# Side-chain requirements at the interface of a minibinder and a STAS/SEC14 protein

The target was a STAS/SEC14 domain-containing protein from Rhodocyclales: MSYEIIWEPRGVVKRYFGHVTSADMVQSVTDVEGNPRFDDLRYVINDFLAIDDISSSQKDVDDISVLDKGASFTNPQIRIAVVTISPDVTALATAYAESSMNAYPTKIFASLSEARSWLDAPEQA

The starting design was a 66-residue minibinder: MSEEREKLLEEILELLRDSDDESVARAFIRLQEWIDEKEKDNDEEEIEKVLEGFIQYLKRRKKNRR

This is the structural model for those sequences.
Amino acid sequence: MSYEIIWEPRGVVKRYFGHVTSADMVQSVTDVEGNPRFDDLRYVINDFLAIDDISSSQKDVDDISVLDKGASFTNPQIRIAVVTISPDVTALATAYAESSMNAYPTKIFASLSEARSWLDAPEQA
Amino acid sequence: MSEEREKLLEEILELLRDSDDESVARAFIRLQEWIDEKEKDNDEEEIEKVLEGFIQYLKRRKKNRR
Repeated sequence: MSYEIIWEPRGVVKRYFGHVTSADMVQSVTDVEGNPRFDDLRYVINDFLAIDDISSSQKDVDDISVLDKGASFTNPQIRIAVVTISPDVTALATAYAESSMNAYPTKIFASLSEARSWLDAPEQA
Repeated sequence: MSEEREKLLEEILELLRDSDDESVARAFIRLQEWIDEKEKDNDEEEIEKVLEGFIQYLKRRKKNRR
């Protein structure tokens, strides 16, 4: 297993480490979306700072987008932060954020501190 | 409406009948509003993908409530 899920009162932190596969990312999505607390969430932090490598697949990004779109009908209030300095993770997160099926505002940060600053700000424009 | 969309919607209604969850019932209303908007674009394939995603979500939710 190459991730852990840390529940917070209003969000979750998914901390990834080691070799992260597309299957790991999809499983982390289904773990969170199937949890009874999902409708209480307002953010997800995907922390990739401790990974060694990530297997990339555009098909898997599309699968995650479909899953998140379905879940957004019960909870449309999630913001997604991706914390990374990896070009590979940045490419995957960008593809997700730009997907025509994208359900959640998504931003990429180089540090957890920057991500938390964004999540503490009001979400409206 | 396509025959495939009708089958997907029937499956959603079955899953909703098994649920006492008011947020899921309201989510179905939001889904219907989204479908109405997407029909203006005549994008049946996208609608079907999203309905399949919602079915998967409802099935996971049902599993975790038991």

The site was largely helical. Binder helices 2 and 3 surrounded target F73 and its neighbours K69, G70 and T74, and helix 3 continued towards an acidic edge formed by target E33 and D39. All structures and binding effects described here were predicted by computation, and none was measured in a laboratory. Each round modified the parent, meaning the best design so far.

## The patch around target F73

Round 1 introduced A27V at a helix 2 alanine that lay against target F73 and T74. The variant showed greatly reduced predicted binding. No reliable binding arrangement emerged, so contacts could not explain the loss.

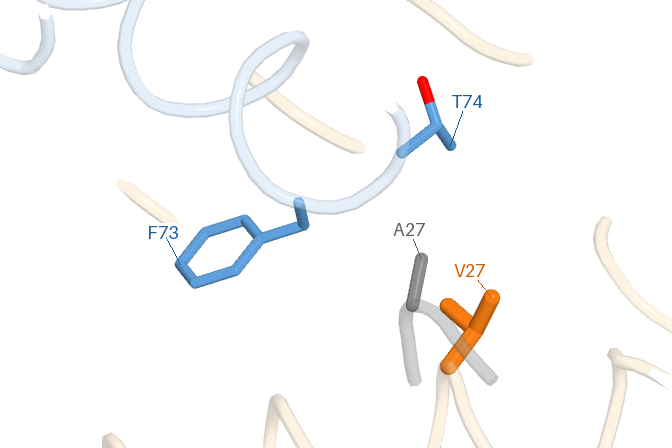
A27V laid onto the parent's pose near target F73 and T74, with the old side chain gray, the new one orange and target residues blue. In every panel, a dashed line is a polar contact in that particular model; the text counts only contacts that most of the models share.

Round 2 made L31K, replacing a leucine that touched target F73. With lysine in place, modelled binding was far weaker than the parent's. The binder again could not be placed with confidence, possibly because a charge was poorly tolerated in this nonpolar patch.

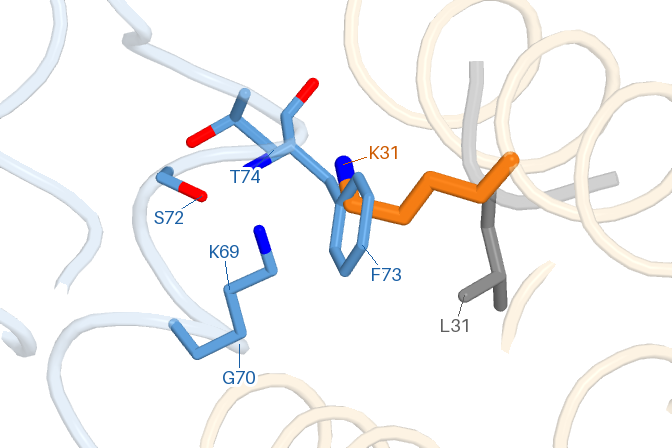
L31K laid onto the parent's pose near target K69, G70 and F73.

Round 3 combined L31Q, at the same leucine, with R61K, at an arginine salt-bridged to target D39. Judged against the parent, the pair conferred diminished predicted binding. Both new residues kept those partners, although binder Y57 lost contact with target G70. Neither substitution could be blamed individually.

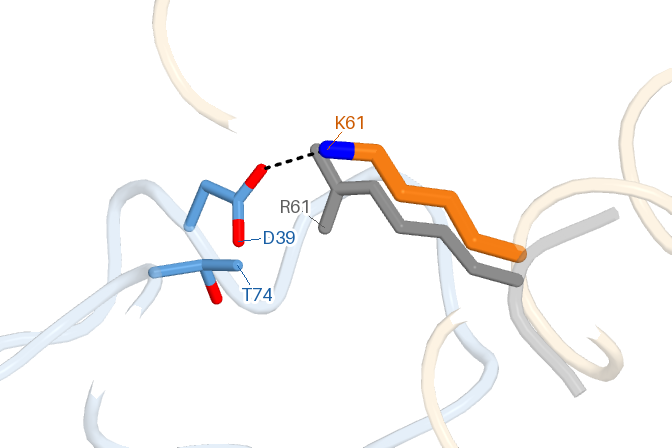
R61K beside target D39 and T74.

## Target T74 and the surrounding surface

Round 4 tested Y57H on helix 3, where tyrosine contacted target E33, F38, G70, A71 and T74 and hydrogen-bonded to T74. With Y57H applied, computed binding was greatly enhanced, and the variant became the parent. Histidine kept the hydrogen bond and the packing against target F38, A71 and T74, while giving up E33 and G70. The smaller polar ring may have fitted more comfortably despite touching less of the target.

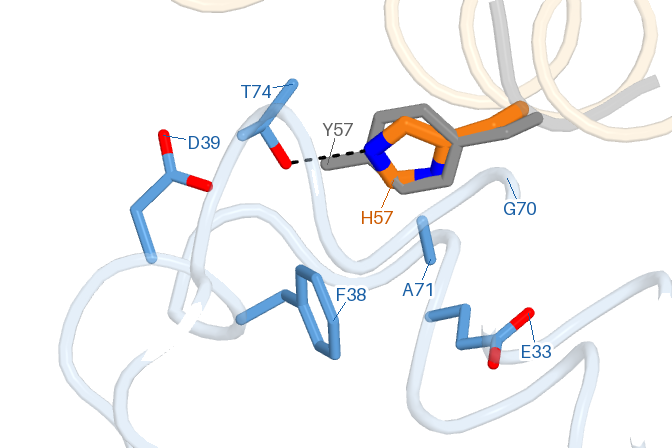
Y57H among target E33, F38, G70, A71 and T74.

Round 5 made A27I at the alanine beside target F73 and T74. Predicted affinity was roughly retained, and the parent was kept. Isoleucine touched only target F73, while binder R30, K49 and F54 gained packing against target F73, V66 and T74, respectively. This tolerance argued against bulk alone explaining the earlier valine result, although the parents differed.

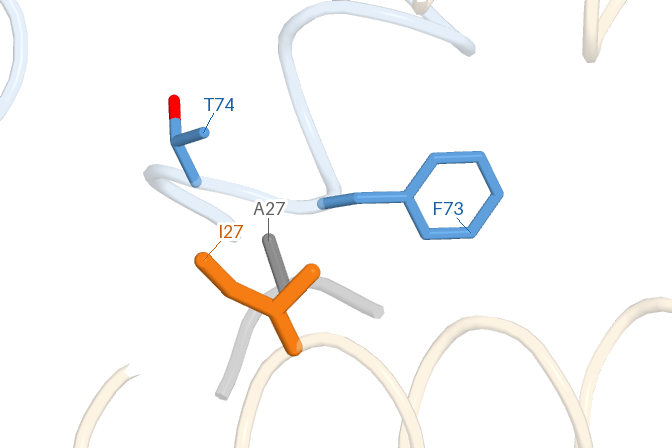
A27I beside target F73 and T74.

Round 6 paired L31M, next to target F73, with N64M, at an asparagine that touched target G34 and hydrogen-bonded to its backbone. The variant showed essentially unchanged predicted binding and was not adopted. Both methionines preserved the packing, suggesting that a flexible nonpolar chain could replace the leucine and that the lost hydrogen bond mattered little.

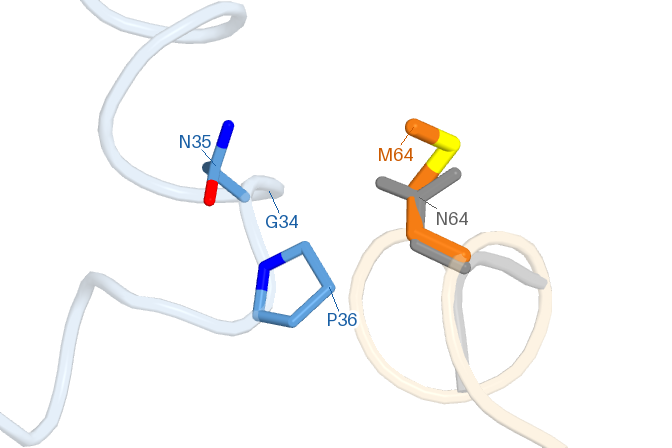
N64M beside target G34, N35 and P36.

## The flanks of target F73

Round 7 introduced R30W and F54L. Binder R30 had hydrogen-bonded to the backbone of target F73 and touched P76, while binder F54 lay on target G70 and F73. With both in place, modelled binding was much weaker. Tryptophan contacted target F73 and P76 without the hydrogen bond, and leucine kept the phenylalanine's partners. Either the missing bond or leucine's smaller surface may have been costly.

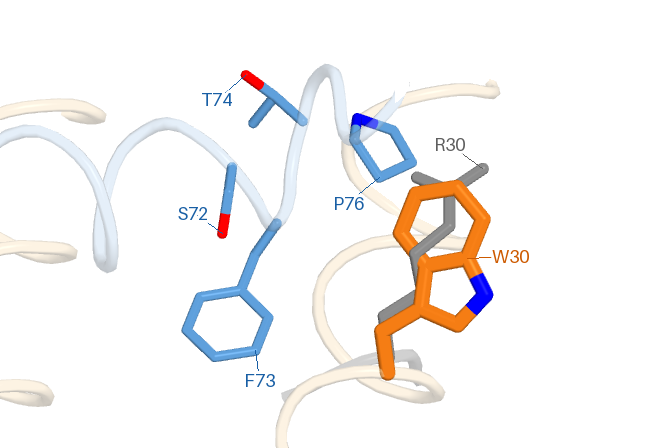
R30W beside target S72, F73, T74 and P76.

Round 8 made V50F at a valine nestled against target K69, F73 and M101. Relative to the parent, it conferred sharply diminished predicted binding. The ring contacted target V66, K69 and M101 but no longer F73, suggesting that it was too large for the valine's niche.

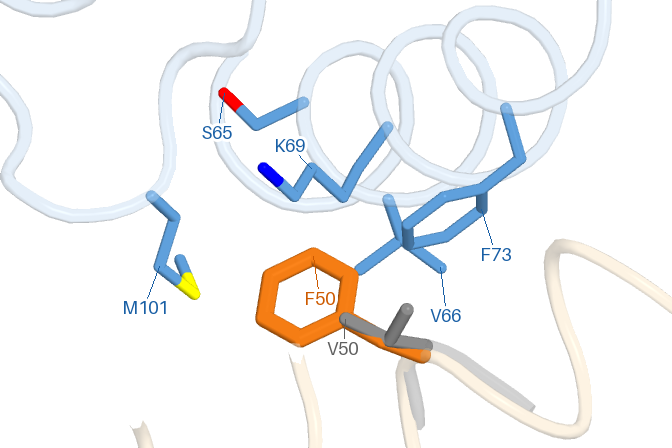
V50F among target V66, K69, F73 and M101.

Round 9 combined A27Y, beside target F73 and T74, with R61H, at the salt bridge to target D39. With these applied, computed binding was greatly reduced. The binder sat differently, with tyrosine lying across target V66, K69, G70, F73 and M101 and histidine hydrogen-bonding to target D39. The bulky ring, the lost charge or both may have disfavoured the original arrangement.

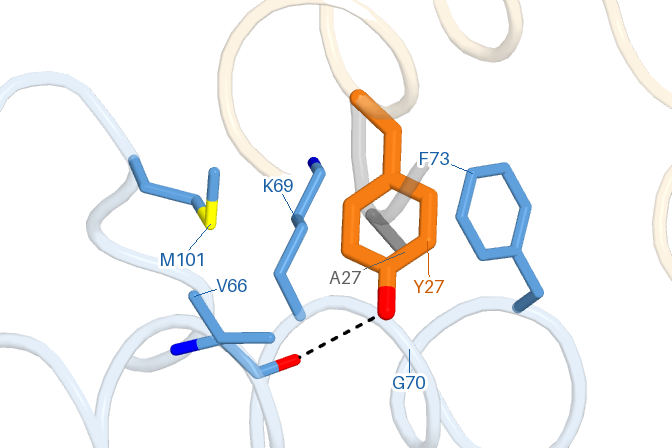
A27Y near target V66, K69 and F73, with the parent laid onto the new pose.

Round 10 tested R30M and F54W, replacing the arginine bonded to the target F73 backbone and the phenylalanine on target G70 and F73. Predicted affinity fell below the parent's. In an altered pose, methionine met target S65, V66, K69 and M101, and tryptophan hydrogen-bonded to the target V66 backbone. These new contacts apparently did not compensate for the rearrangement.

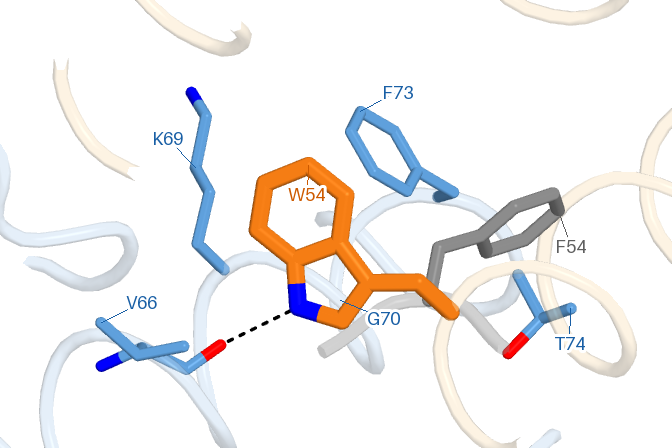
F54W among target V66, K69, G70 and F73.

## Helix 3 from target A71 to the acidic edge

Round 11 made R61P at the arginine paired with target D39. The variant showed much poorer predicted binding. Proline only grazed target G34 and P36, the binder shifted, and binder R60 took over the salt bridge. Besides lacking a charge, proline may have distorted the helix.

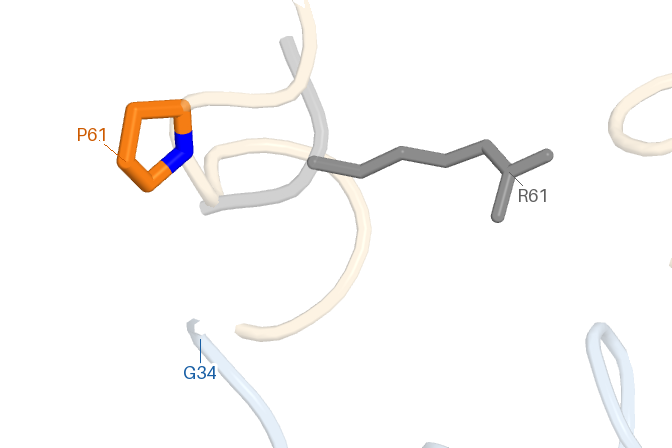
R61P near target G34, with the parent laid onto the new pose.

Round 12 paired A27H, beside target F73 and T74, with H57V, at the histidine contacting target F38, A71 and T74. With both in place, modelled binding was far weaker. Binder H27 added a hydrogen bond to the target F73 backbone, but valine reached only target A71. Losing the ring's packing and its bond to target T74 plausibly contributed.

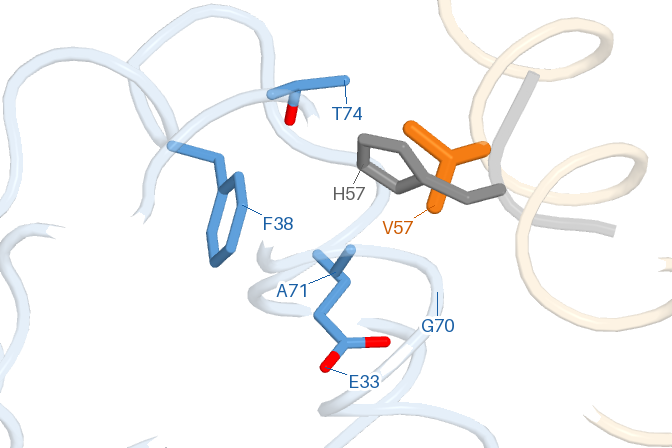
H57V among target F38, A71 and T74.

Round 13 changed that histidine alone, through H57N. Against the parent, this conferred greatly diminished predicted binding. Asparagine also touched only target A71, implying that polarity was insufficient without the ring's reach and shape.

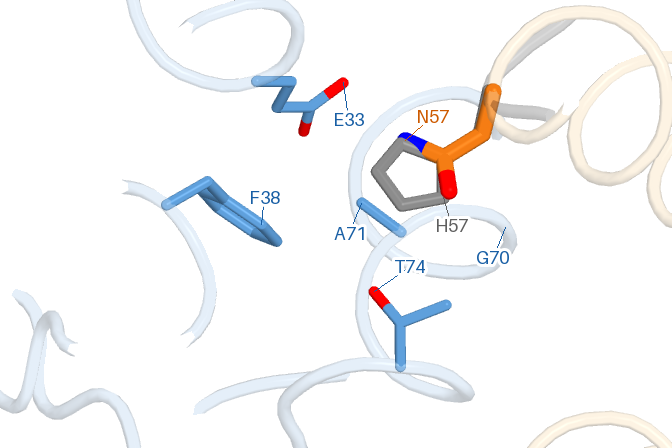
H57N among target F38, A71 and T74.

Round 14 made N64Q at the asparagine bonded to the target G34 backbone. With it applied, computed binding was approximately maintained, and the parent stayed. Glutamine touched target G34 without the hydrogen bond, again suggesting that the bond was dispensable.

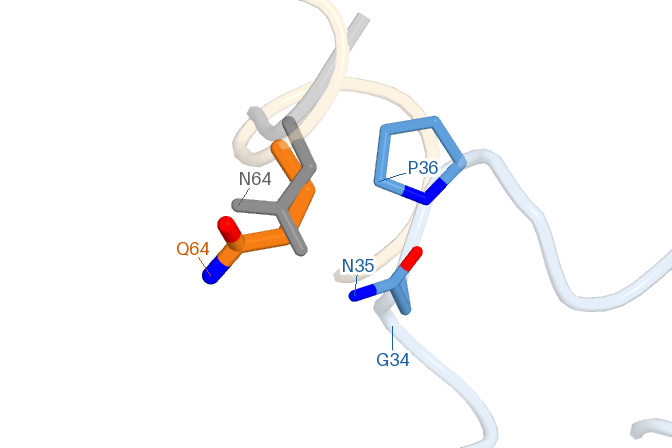
N64Q beside target G34, N35 and P36.

Round 15 combined A27Q, next to target F73 and T74, with R60E, at an arginine resting on target T30. Predicted affinity dropped steeply. Glutamine hydrogen-bonded to target T74 but left F73, and glutamate touched target T30 and G34. Repulsion from the acidic edge was a plausible cause, though R60E was not tested alone.

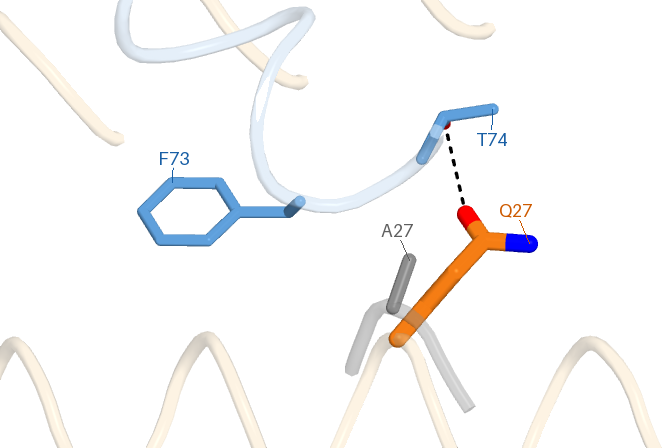
A27Q beside target F73 and T74.

Round 16 introduced H57L at the ring that touched target F38 and A71 and bonded to T74. The variant showed severely reduced predicted binding. Leucine contacted target E33 and A71 but neither F38 nor T74, so nonpolar bulk seemed no substitute for a hydrogen-bonding ring.

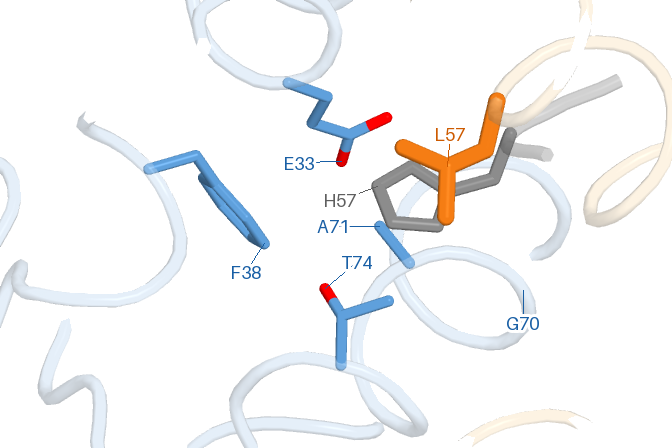
H57L among target E33, F38, A71 and T74.

## Packing against target F73 and T30

Round 17 made R30Q and F54M, where arginine had contacted target F73 and P76, and phenylalanine target G70 and F73. With both in place, modelled binding was weaker than the parent's. Methionine kept the same partners, while glutamine touched target F73 without the backbone bond or the P76 contact. Those losses, or that of the aromatic ring, may have been responsible.

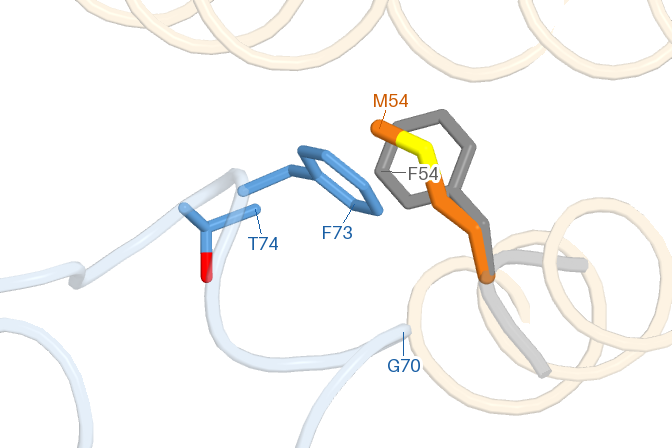
F54M beside target G70, F73 and T74.

Round 18 paired A27V with L31F, at residues that both touched target F73, the alanine also reaching T74. Compared with the parent, they conferred greatly diminished predicted binding. Both still met target F73, but binder positions 27 and 57 lost their packing on T74. The combined bulk may have disturbed the fit there.

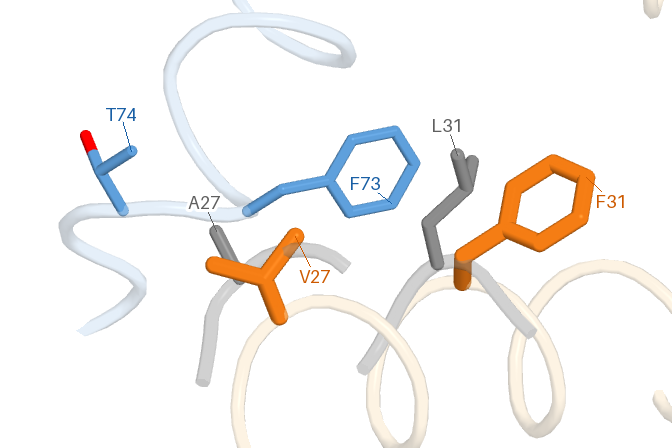
A27V and L31F beside target F73 and T74.

Round 19 combined A27G, at the alanine on target F73 and T74, with R60I, at the arginine on target T30. With these applied, computed binding was enhanced, and the variant became the parent. Glycine scarcely reached the target, and isoleucine kept the T30 contact. Binder R30, K49 and H57 gained packing on target F73, M101 and G70, respectively, while binder N64 lost its hydrogen bond. The helices may have settled more snugly, or isoleucine may have suited the threonine's methyl group, but the contributions were not separated.

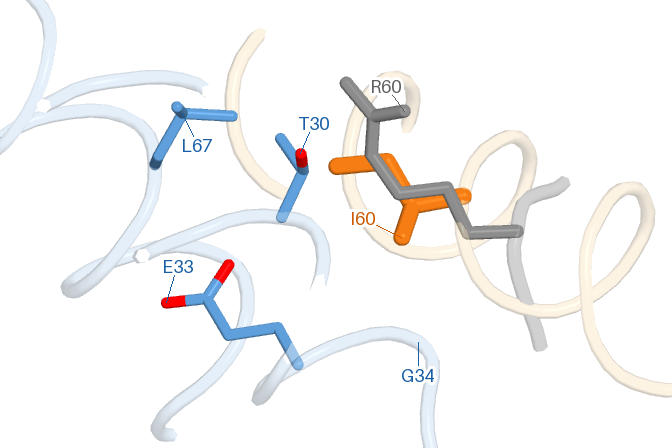
R60I among target T30, E33, G34 and L67.

## The interface as a whole

The best design carried A27G, Y57H and R60I and was predicted to bind far better than the starting design: MSEEREKLLEEILELLRDSDDESVARGFIRLQEWIDEKEKDNDEEEIEKVLEGFIQHLKIRKKNRR

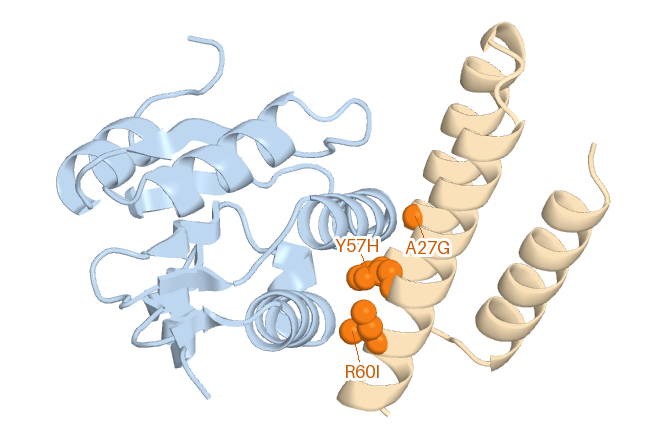
The final complex, with the target pale blue, the binder pale orange and side chains differing from the start as orange spheres.

The predictions favoured a nonpolar enclosure of target F73 by binder L31, W34, V50 and F54, with methionine tolerated at 31. They most clearly favoured a compact hydrogen-bonding ring at binder position 57, where histidine reached target F38, A71 and T74. Arginine appeared preferable at binder positions 30, for the target F73 backbone, and 61, for target D39, although most of that evidence came from paired substitutions. In the confidently modelled final interface, binder S23 and R65 also engaged target D39, but they, like binder W34, were never varied.

Elsewhere on the binder, the predictions favoured glycine at 27 together with isoleucine at 60, and were permissive at 64. They disfavoured lysine at 31, phenylalanine at 50, non-aromatic residues at 57, proline at 61 and, less certainly, an acid at 60. Enlarging position 27 also accompanied large predicted losses, with isoleucine the only exception.